Client: What is the target, and where does the binder sit?

Consultant: It is the cytotoxic translational repressor of a toxin-antitoxin stability system from a Chloroflexota bacterium. The starting 65-residue minibinder covers a helical, largely hydrophobic site. All structures and outcomes here are computed predictions, not measurements.

Client: The target sequence is MKTPAWSEVEAFCRIDGWVEVDEGRSVDHRYYRLVLDDGAVLETRVSHSGKKTMSPGRWKAILRDQLRVSDSDFWACLRNKKPVERPSTPPDESETEQVPAWAAVVLSTRLKMSPAQIAALGRDQAIQLAREAWSKPPG

The starting binder is QLSEEEMEKLLEKALKEMQKEFGLTDDQVEIMREFFRQAMKRGQIKNYEQLREEMKEFYEVIFKQ

Modelled complex:
Amino acid sequence: MKTPAWSEVEAFCRIDGWVEVDEGRSVDHRYYRLVLDDGAVLETRVSHSGKKTMSPGRWKAILRDQLRVSDSDFWACLRNKKPVERPSTPPDESETEQVPAWAAVVLSTRLKMSPAQIAALGRDQAIQLAREAWSKPPG
Amino acid sequence: QLSEEEMEKLLEKALKEMQKEFGLTDDQVEIMREFFRQAMKRGQIKNYEQLREEMKEFYEVIFKQ
Repeated sequence: MKTPAWSEVEAFCRIDGWVEVDEGRSVDHRYYRLVLDDGAVLETRVSHSGKKTMSPGRWKAILRDQLRVSDSDFWACLRNKKPVERPSTPPDESETEQVPAWAAVVLSTRLKMSPAQIAALGRDQAIQLAREAWSKPPG
Repeated sequence: QLSEEEMEKLLEKALKEMQKEFGLTDDQVEIMREFFRQAMKRGQIKNYEQLREEMKEFYEVIFKQ
């Protein structure tokens, strides 16, 4: 899956009518906000490292949870320089549900979880648990 | 399934590219080497594209946060 550079996410926000907001001080990120017609308020943060890209899993989560647009509508917005016609159908949770191999290794080695225990986790749950396990020294 | 020699070549290539792109310290590279070697030996990484995608996610979740 092709993923955008952060500068492309920022360009999308500007084209799609998001407003840069001062959501407190952050040296590493800029924040954008969009208010939808139904009153929903969307927020996303864009890294100051504009040339860097992101993982497909993170990109799908950003599309789903922050931008609320499909991958195709995101790229179409950039190509056509026109705001997204909403509603747009973002990736659903099932498209991001597979536990990453690296997370499975962390959970099995640091928390001694069995393959069955790991398979019972959702993707985001497994990633969060792996991050927490990493922050604590192994026993 | 790849041979151990092929796995180590792909792993080293991916680590060098990650270090260049994200400015990883030598310690960070060694941490990634250990975990991704294990993932590859377990058959959990199917190809180079997946290896690179998962390394970026590992960096974002573990090192950047």

Will tyrosine in place of Phe58, which rests against target Trp102 and Trp134, let the binder engage more strongly?

Consultant: No, far less strongly, by prediction. No reliable pose emerges, perhaps because the added hydroxyl suits this nonpolar spot poorly. The starting design remains the incumbent, our best so far.

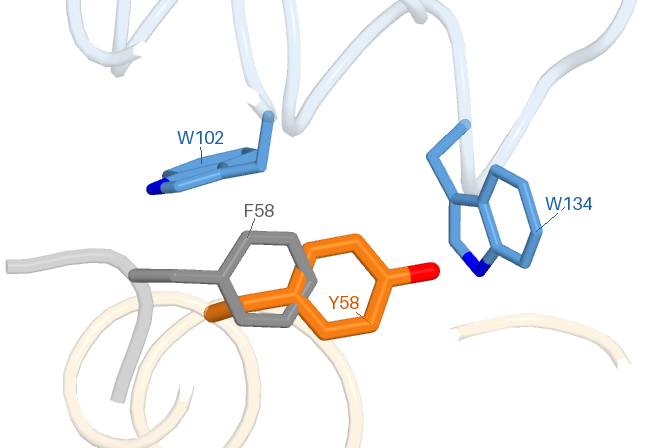
Tyrosine in place of Phe58 beside target Trp102 and Trp134, with the old side chain gray, the new orange and target residues blue. Dashes in these pictures mark polar contacts in a single prediction; the text goes by what most predictions agree on, which may be fewer bonds.

Client: I'm considering ordering arginine in place of Glu49 with asparagine in place of Glu54. Glu49 has no steady contact; Glu54 touches target Pro100, Ala101 and Trp102, hydrogen-bonding to the backbone of the latter two. Better or worse?

Consultant: Better; predicted binding improves, and both carry forward. Arg49 forms a salt bridge with target Asp37, while Asn54 keeps the backbone bonds. The pose shifts, bringing binder Leu2 onto target Val35 and binder Glu6 onto target Val19 and Val21. That broader footprint may help, though neither replacement can be credited alone.

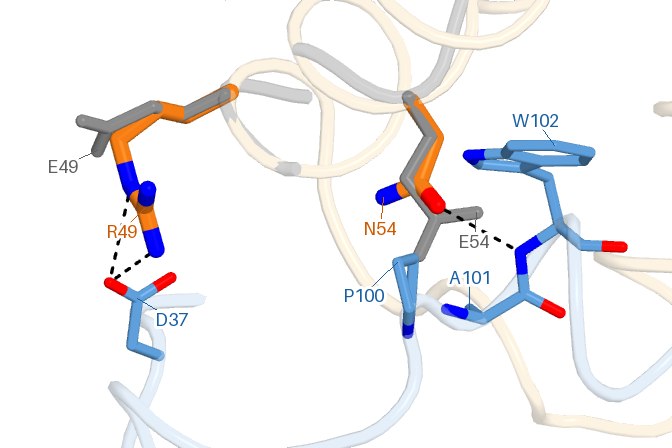
Arginine in place of Glu49 and asparagine in place of Glu54 near target Asp37, Ala101 and Trp102, with the old binder overlaid on the new pose.

Client: Gain, loss or no change from glutamate in place of Gln1 with arginine in place of Glu57? Gln1 grazes target Val35 and Val41; Glu57 hydrogen-bonds to target Trp102 and pairs with Arg123.

Consultant: A large predicted loss, with no dependable pose. Arg57 plausibly repels target Arg123, although the other replacement may contribute.

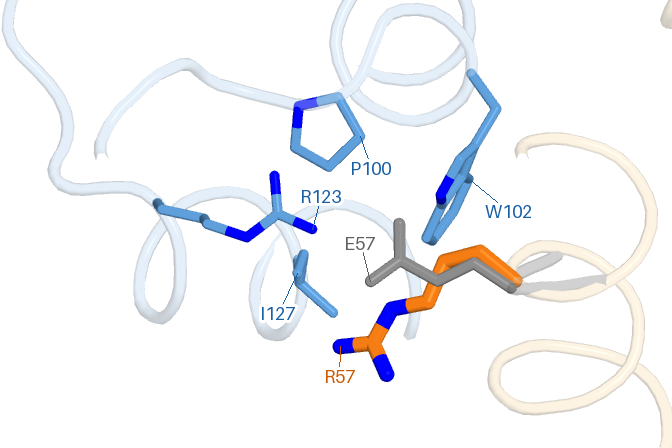
Arginine in place of Glu57, overlaid on the earlier pose, near target Trp102 and Arg123.

Client: Were the binder to carry aspartate in place of Glu17 and serine in place of Asn47, how would it fare? Glu17 makes no lasting contact; Asn47 hydrogen-bonds to target Asp37 and the Val35 backbone.

Consultant: Likely better, and this design becomes the incumbent. Ser47 keeps the bond to target Asp37 and meets Leu36, while binder Lys13 gains target Gly17, Trp18 and Val19. Binder Asp17 stays off the interface. The smaller loop residue may allow closer seating, but its effect isn't isolated.

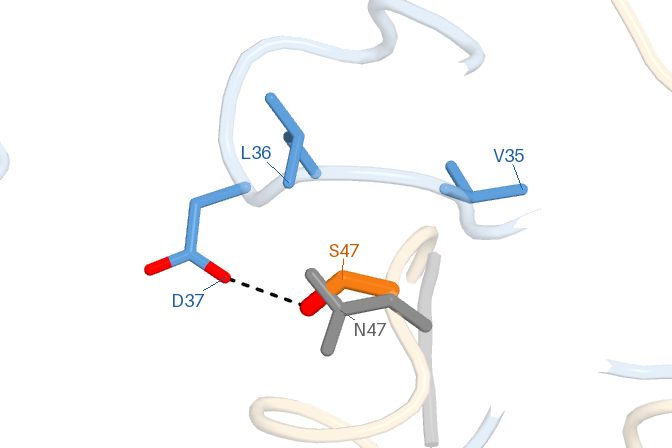
Serine in place of Asn47 beside target Val35, Leu36 and Asp37.

Client: Will leucine in place of Val61, which touches target Trp102, Ile127 and Arg131, strengthen engagement?

Consultant: No, modelled binding weakens. Leu61 adds a backbone hydrogen bond to target Arg131 but loses Ile127, suggesting that compact valine fits better.

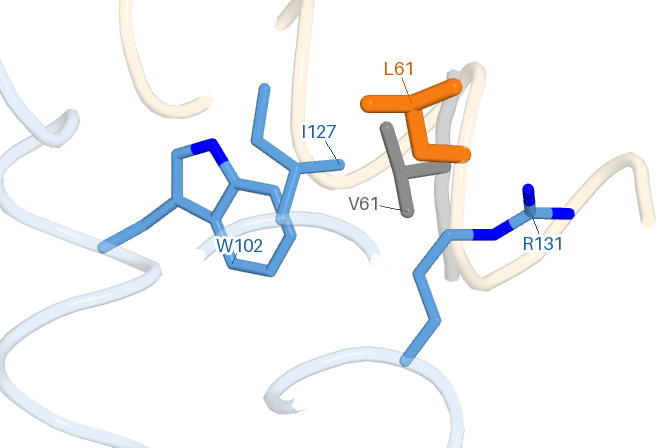
Leucine in place of Val61 among target Trp102, Ile127 and Arg131.

Client: Does glutamate in place of Phe58, the ring against target Trp102 and Trp134, bind better or worse than the incumbent?

Consultant: Far worse; predicted binding drops, and the binder cannot be confidently placed. Burying a charge against tryptophans is probably costly.

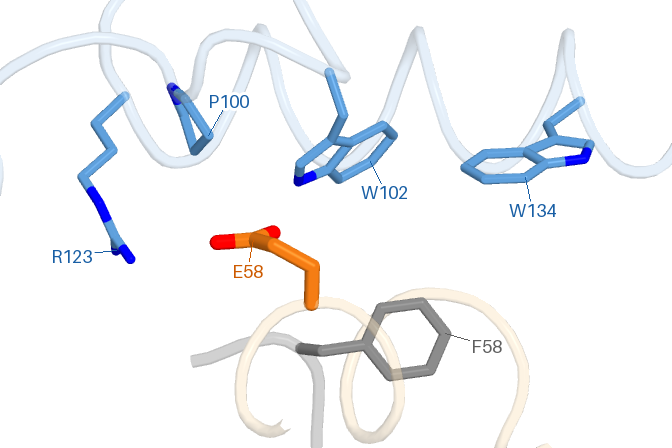
Glutamate in place of Phe58 near target Trp102, Arg123 and Trp134.

Client: Gain, loss or no change from leucine in place of Phe58, against those same tryptophans?

Consultant: A large computed loss. Leu58 keeps target Trp102 but misses Trp134, which binder Phe63 now touches. Hydrophobicity alone seems insufficient; the position apparently needs a wholly nonpolar ring spanning both.

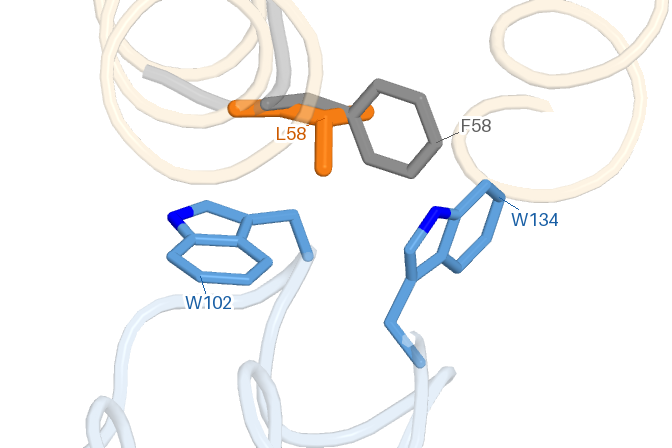
Leucine in place of Phe58 beside target Trp102 and Trp134.

Client: How would the design fare with isoleucine in place of Leu10, which lies against target Val19?

Consultant: Likely on par, so the incumbent stays. Ile10 touches target Val19 and Val35, while binder Glu6 leaves target Val21; the changes may cancel.

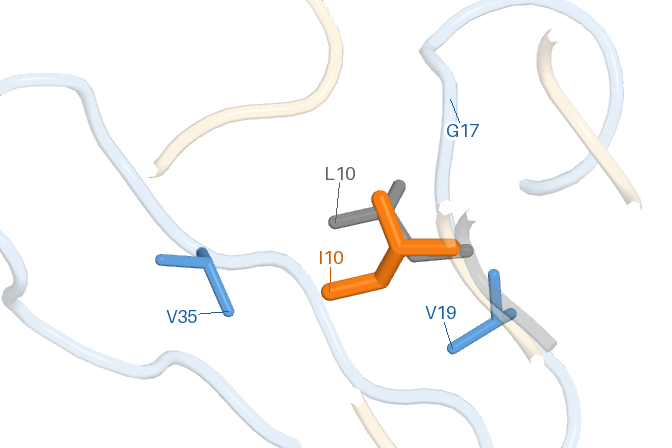
Isoleucine in place of Leu10 near target Gly17, Val19 and Val35.

Client: Binder Glu6 touches target Val21 and forms a salt bridge with Arg33. Will methionine in place of Glu6 engage the target more strongly?

Consultant: Yes, more strongly in the prediction, making this the incumbent. Met6 lies along target Arg33, while target Val35 gains packing from binder Leu10 and a backbone hydrogen bond with binder Tyr48. These apparently outweigh the lost salt bridge.

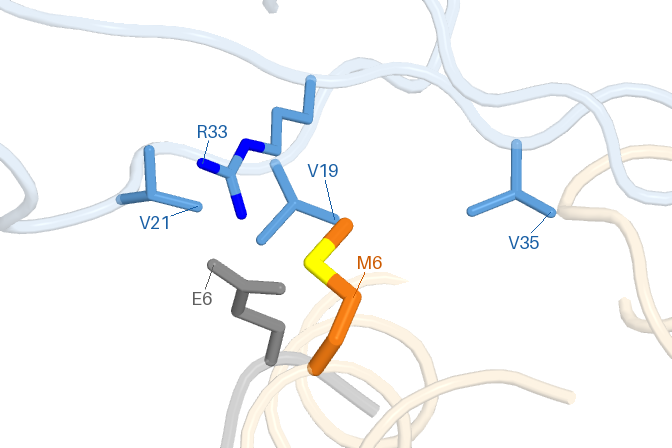
Methionine in place of Glu6 near target Val21, Arg33 and Val35.

Client: Is serine in place of Lys13 with tryptophan in place of Val61 better or worse? Lys13 bonds to the target's Arg14 backbone and touches its Gly17 and Val19; Val61 meets target Trp102, Ile127 and Arg131.

Consultant: Far worse in predicted binding. Ser13 only brushes target Val19, whereas Trp61 keeps valine's partners. Lost lysine contacts, tryptophan's bulk or both could be responsible.

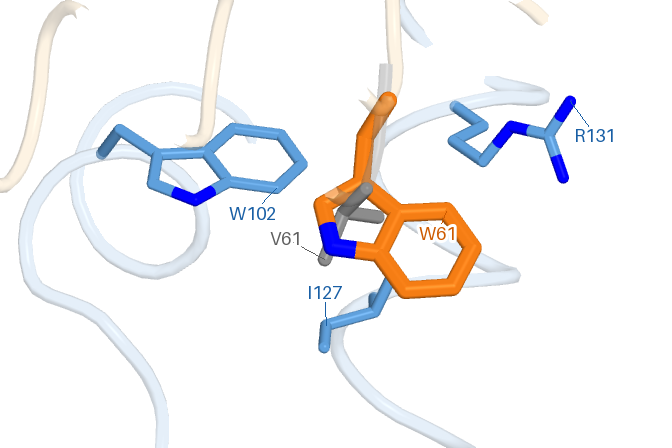
Tryptophan in place of Val61 among target Trp102, Ile127 and Arg131.

Client: Gain, loss or no change from glutamate in place of Asp27 with valine in place of Phe35? Asp27 has no stable partner; Phe35 touches target Trp102, Val105, Val106 and Trp134.

Consultant: No predicted change, so neither is kept. Glu27 stays unengaged, and the valine retains only target Trp102 and Val105. Binder Gln38 and Ala39 pick up target Val105 and Ala101, respectively, perhaps compensating.

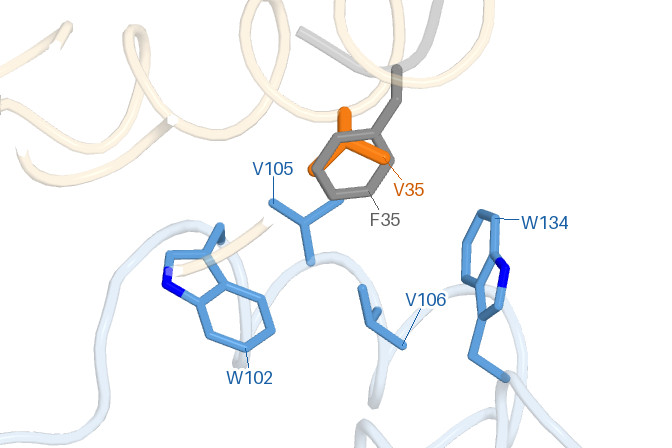
Valine in place of Phe35 near target Trp102, Val105, Val106 and Trp134.

Client: Were the binder to carry tyrosine in place of Arg49, the salt-bridge partner of target Asp37, how would it fare?

Consultant: Likely worse than the incumbent. Tyr49 hardly reaches Asp37, and binder Tyr48 loses its backbone bond to target Val35. The charge pair probably steadies this region.

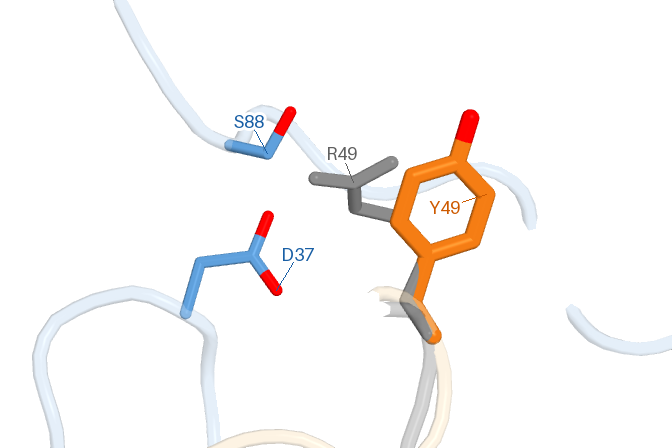
Tyrosine in place of Arg49 near target Asp37 and Ser88.

Client: Will aspartate in place of Asn54, which bonds to the backbone of target Ala101 and Trp102, give a stronger hold?

Consultant: No, a weaker one is expected. Those bonds persist, and binder Gln44 leaves target Val105, so contacts explain little. Since the earlier improvement also removed a glutamate here, negative charge may be unwelcome.

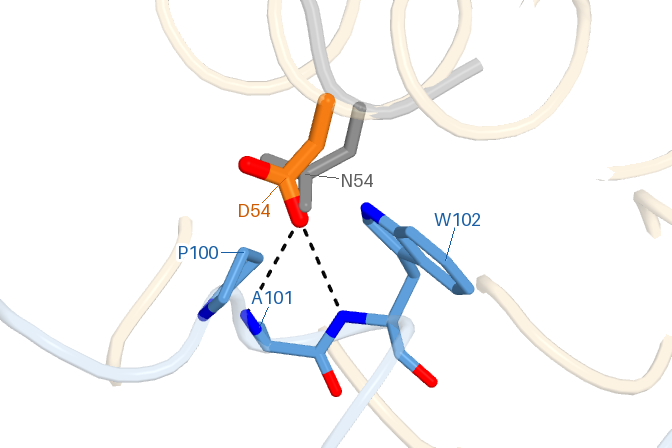
Aspartate in place of Asn54 beside target Pro100, Ala101 and Trp102.

Client: Suppose I order valine in place of Lys9 with aspartate in place of Val61. Lys9 touches target Val19, and Val61 meets target Trp102, Ile127 and Arg131. Better or worse?

Consultant: Far worse; computed binding drops, leaving no trustworthy pose. A charge in Val61's largely nonpolar niche is a plausible cause, though the replacements aren't separated.

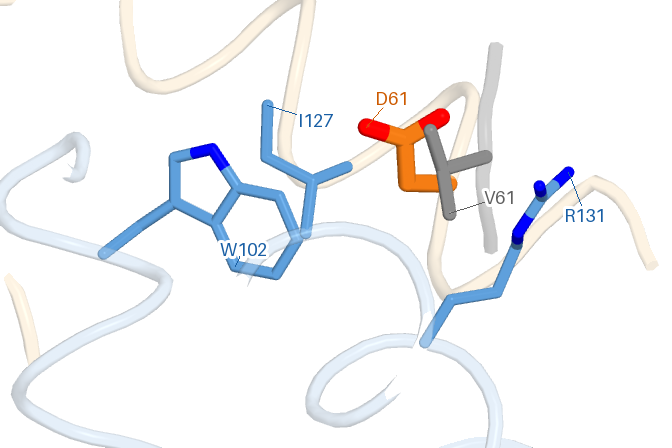
Aspartate in place of Val61 among target Trp102, Ile127 and Arg131.

Client: Gain, loss or no change from glutamine in place of Glu57 with alanine in place of Ile62? Glu57 engages target Trp102 and Arg123; Ile62 touches target Trp102, Arg131 and Trp134.

Consultant: A predicted loss. Gln57 still bonds to Trp102 but lacks the salt bridge to Arg123, and Ala62 reaches only Trp134. Either deficit could matter.

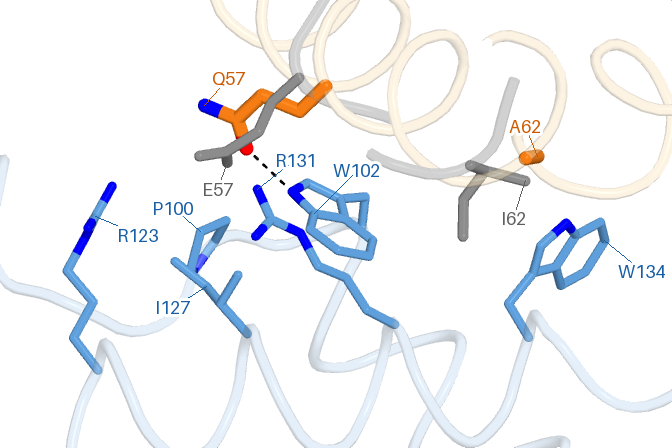
Glutamine in place of Glu57 and alanine in place of Ile62 near target Trp102, Arg123, Arg131 and Trp134.

Client: How would the binder fare with serine in place of Leu2, which leans on target Val35?

Consultant: Likely on par, and the incumbent stands. Ser2 has no steady contact and binder Tyr48 loses its backbone bond, while binder Lys9 pairs with target Glu23. Leu2 seems dispensable.

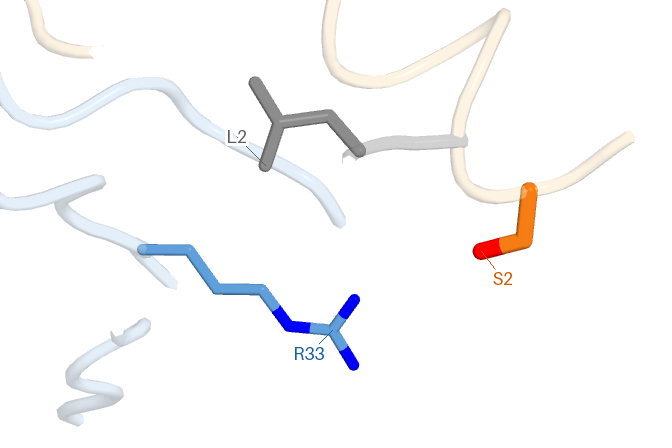
Serine in place of Leu2 with target Arg33, the old binder overlaid on the new pose.

Client: Which design is best overall?

Consultant: The one carrying Met6, Asp17, Ser47, Arg49 and Asn54. It is predicted to bind far better than the start, with a confidently modelled interface. Its sequence is QLSEEMMEKLLEKALKDMQKEFGLTDDQVEIMREFFRQAMKRGQIKSYRQLRENMKEFYEVIFKQ

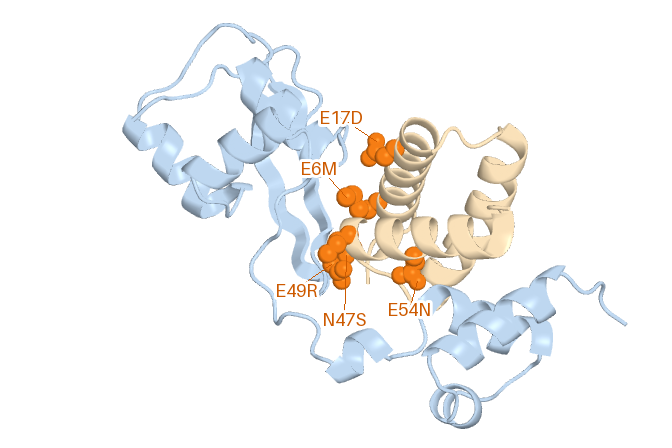
The whole final complex, with the target pale blue, the binder pale orange and side chains differing from the start as orange spheres.

Client: What does this target want from a binder?

Consultant: The predictions favor closely fitted nonpolar side chains around target Trp102 and Trp134: phenylalanine at binder position 58, compact valine at 61 and probably isoleucine at 62. Around them, they favor neutral Asn54 against the target backbone, Arg49 opposite target Asp37 and probably Glu57 opposite target Arg123. Binder Met6, and possibly Lys13 and Ser47, help extend the interface over the target's strands and loops. Binder positions 2, 10 and 35 look more tolerant.

They disfavor tyrosine, leucine or glutamate at 58, larger residues and probably acids at 61, negative charge at 54, and replacements that break the salt bridges at 49 or 57.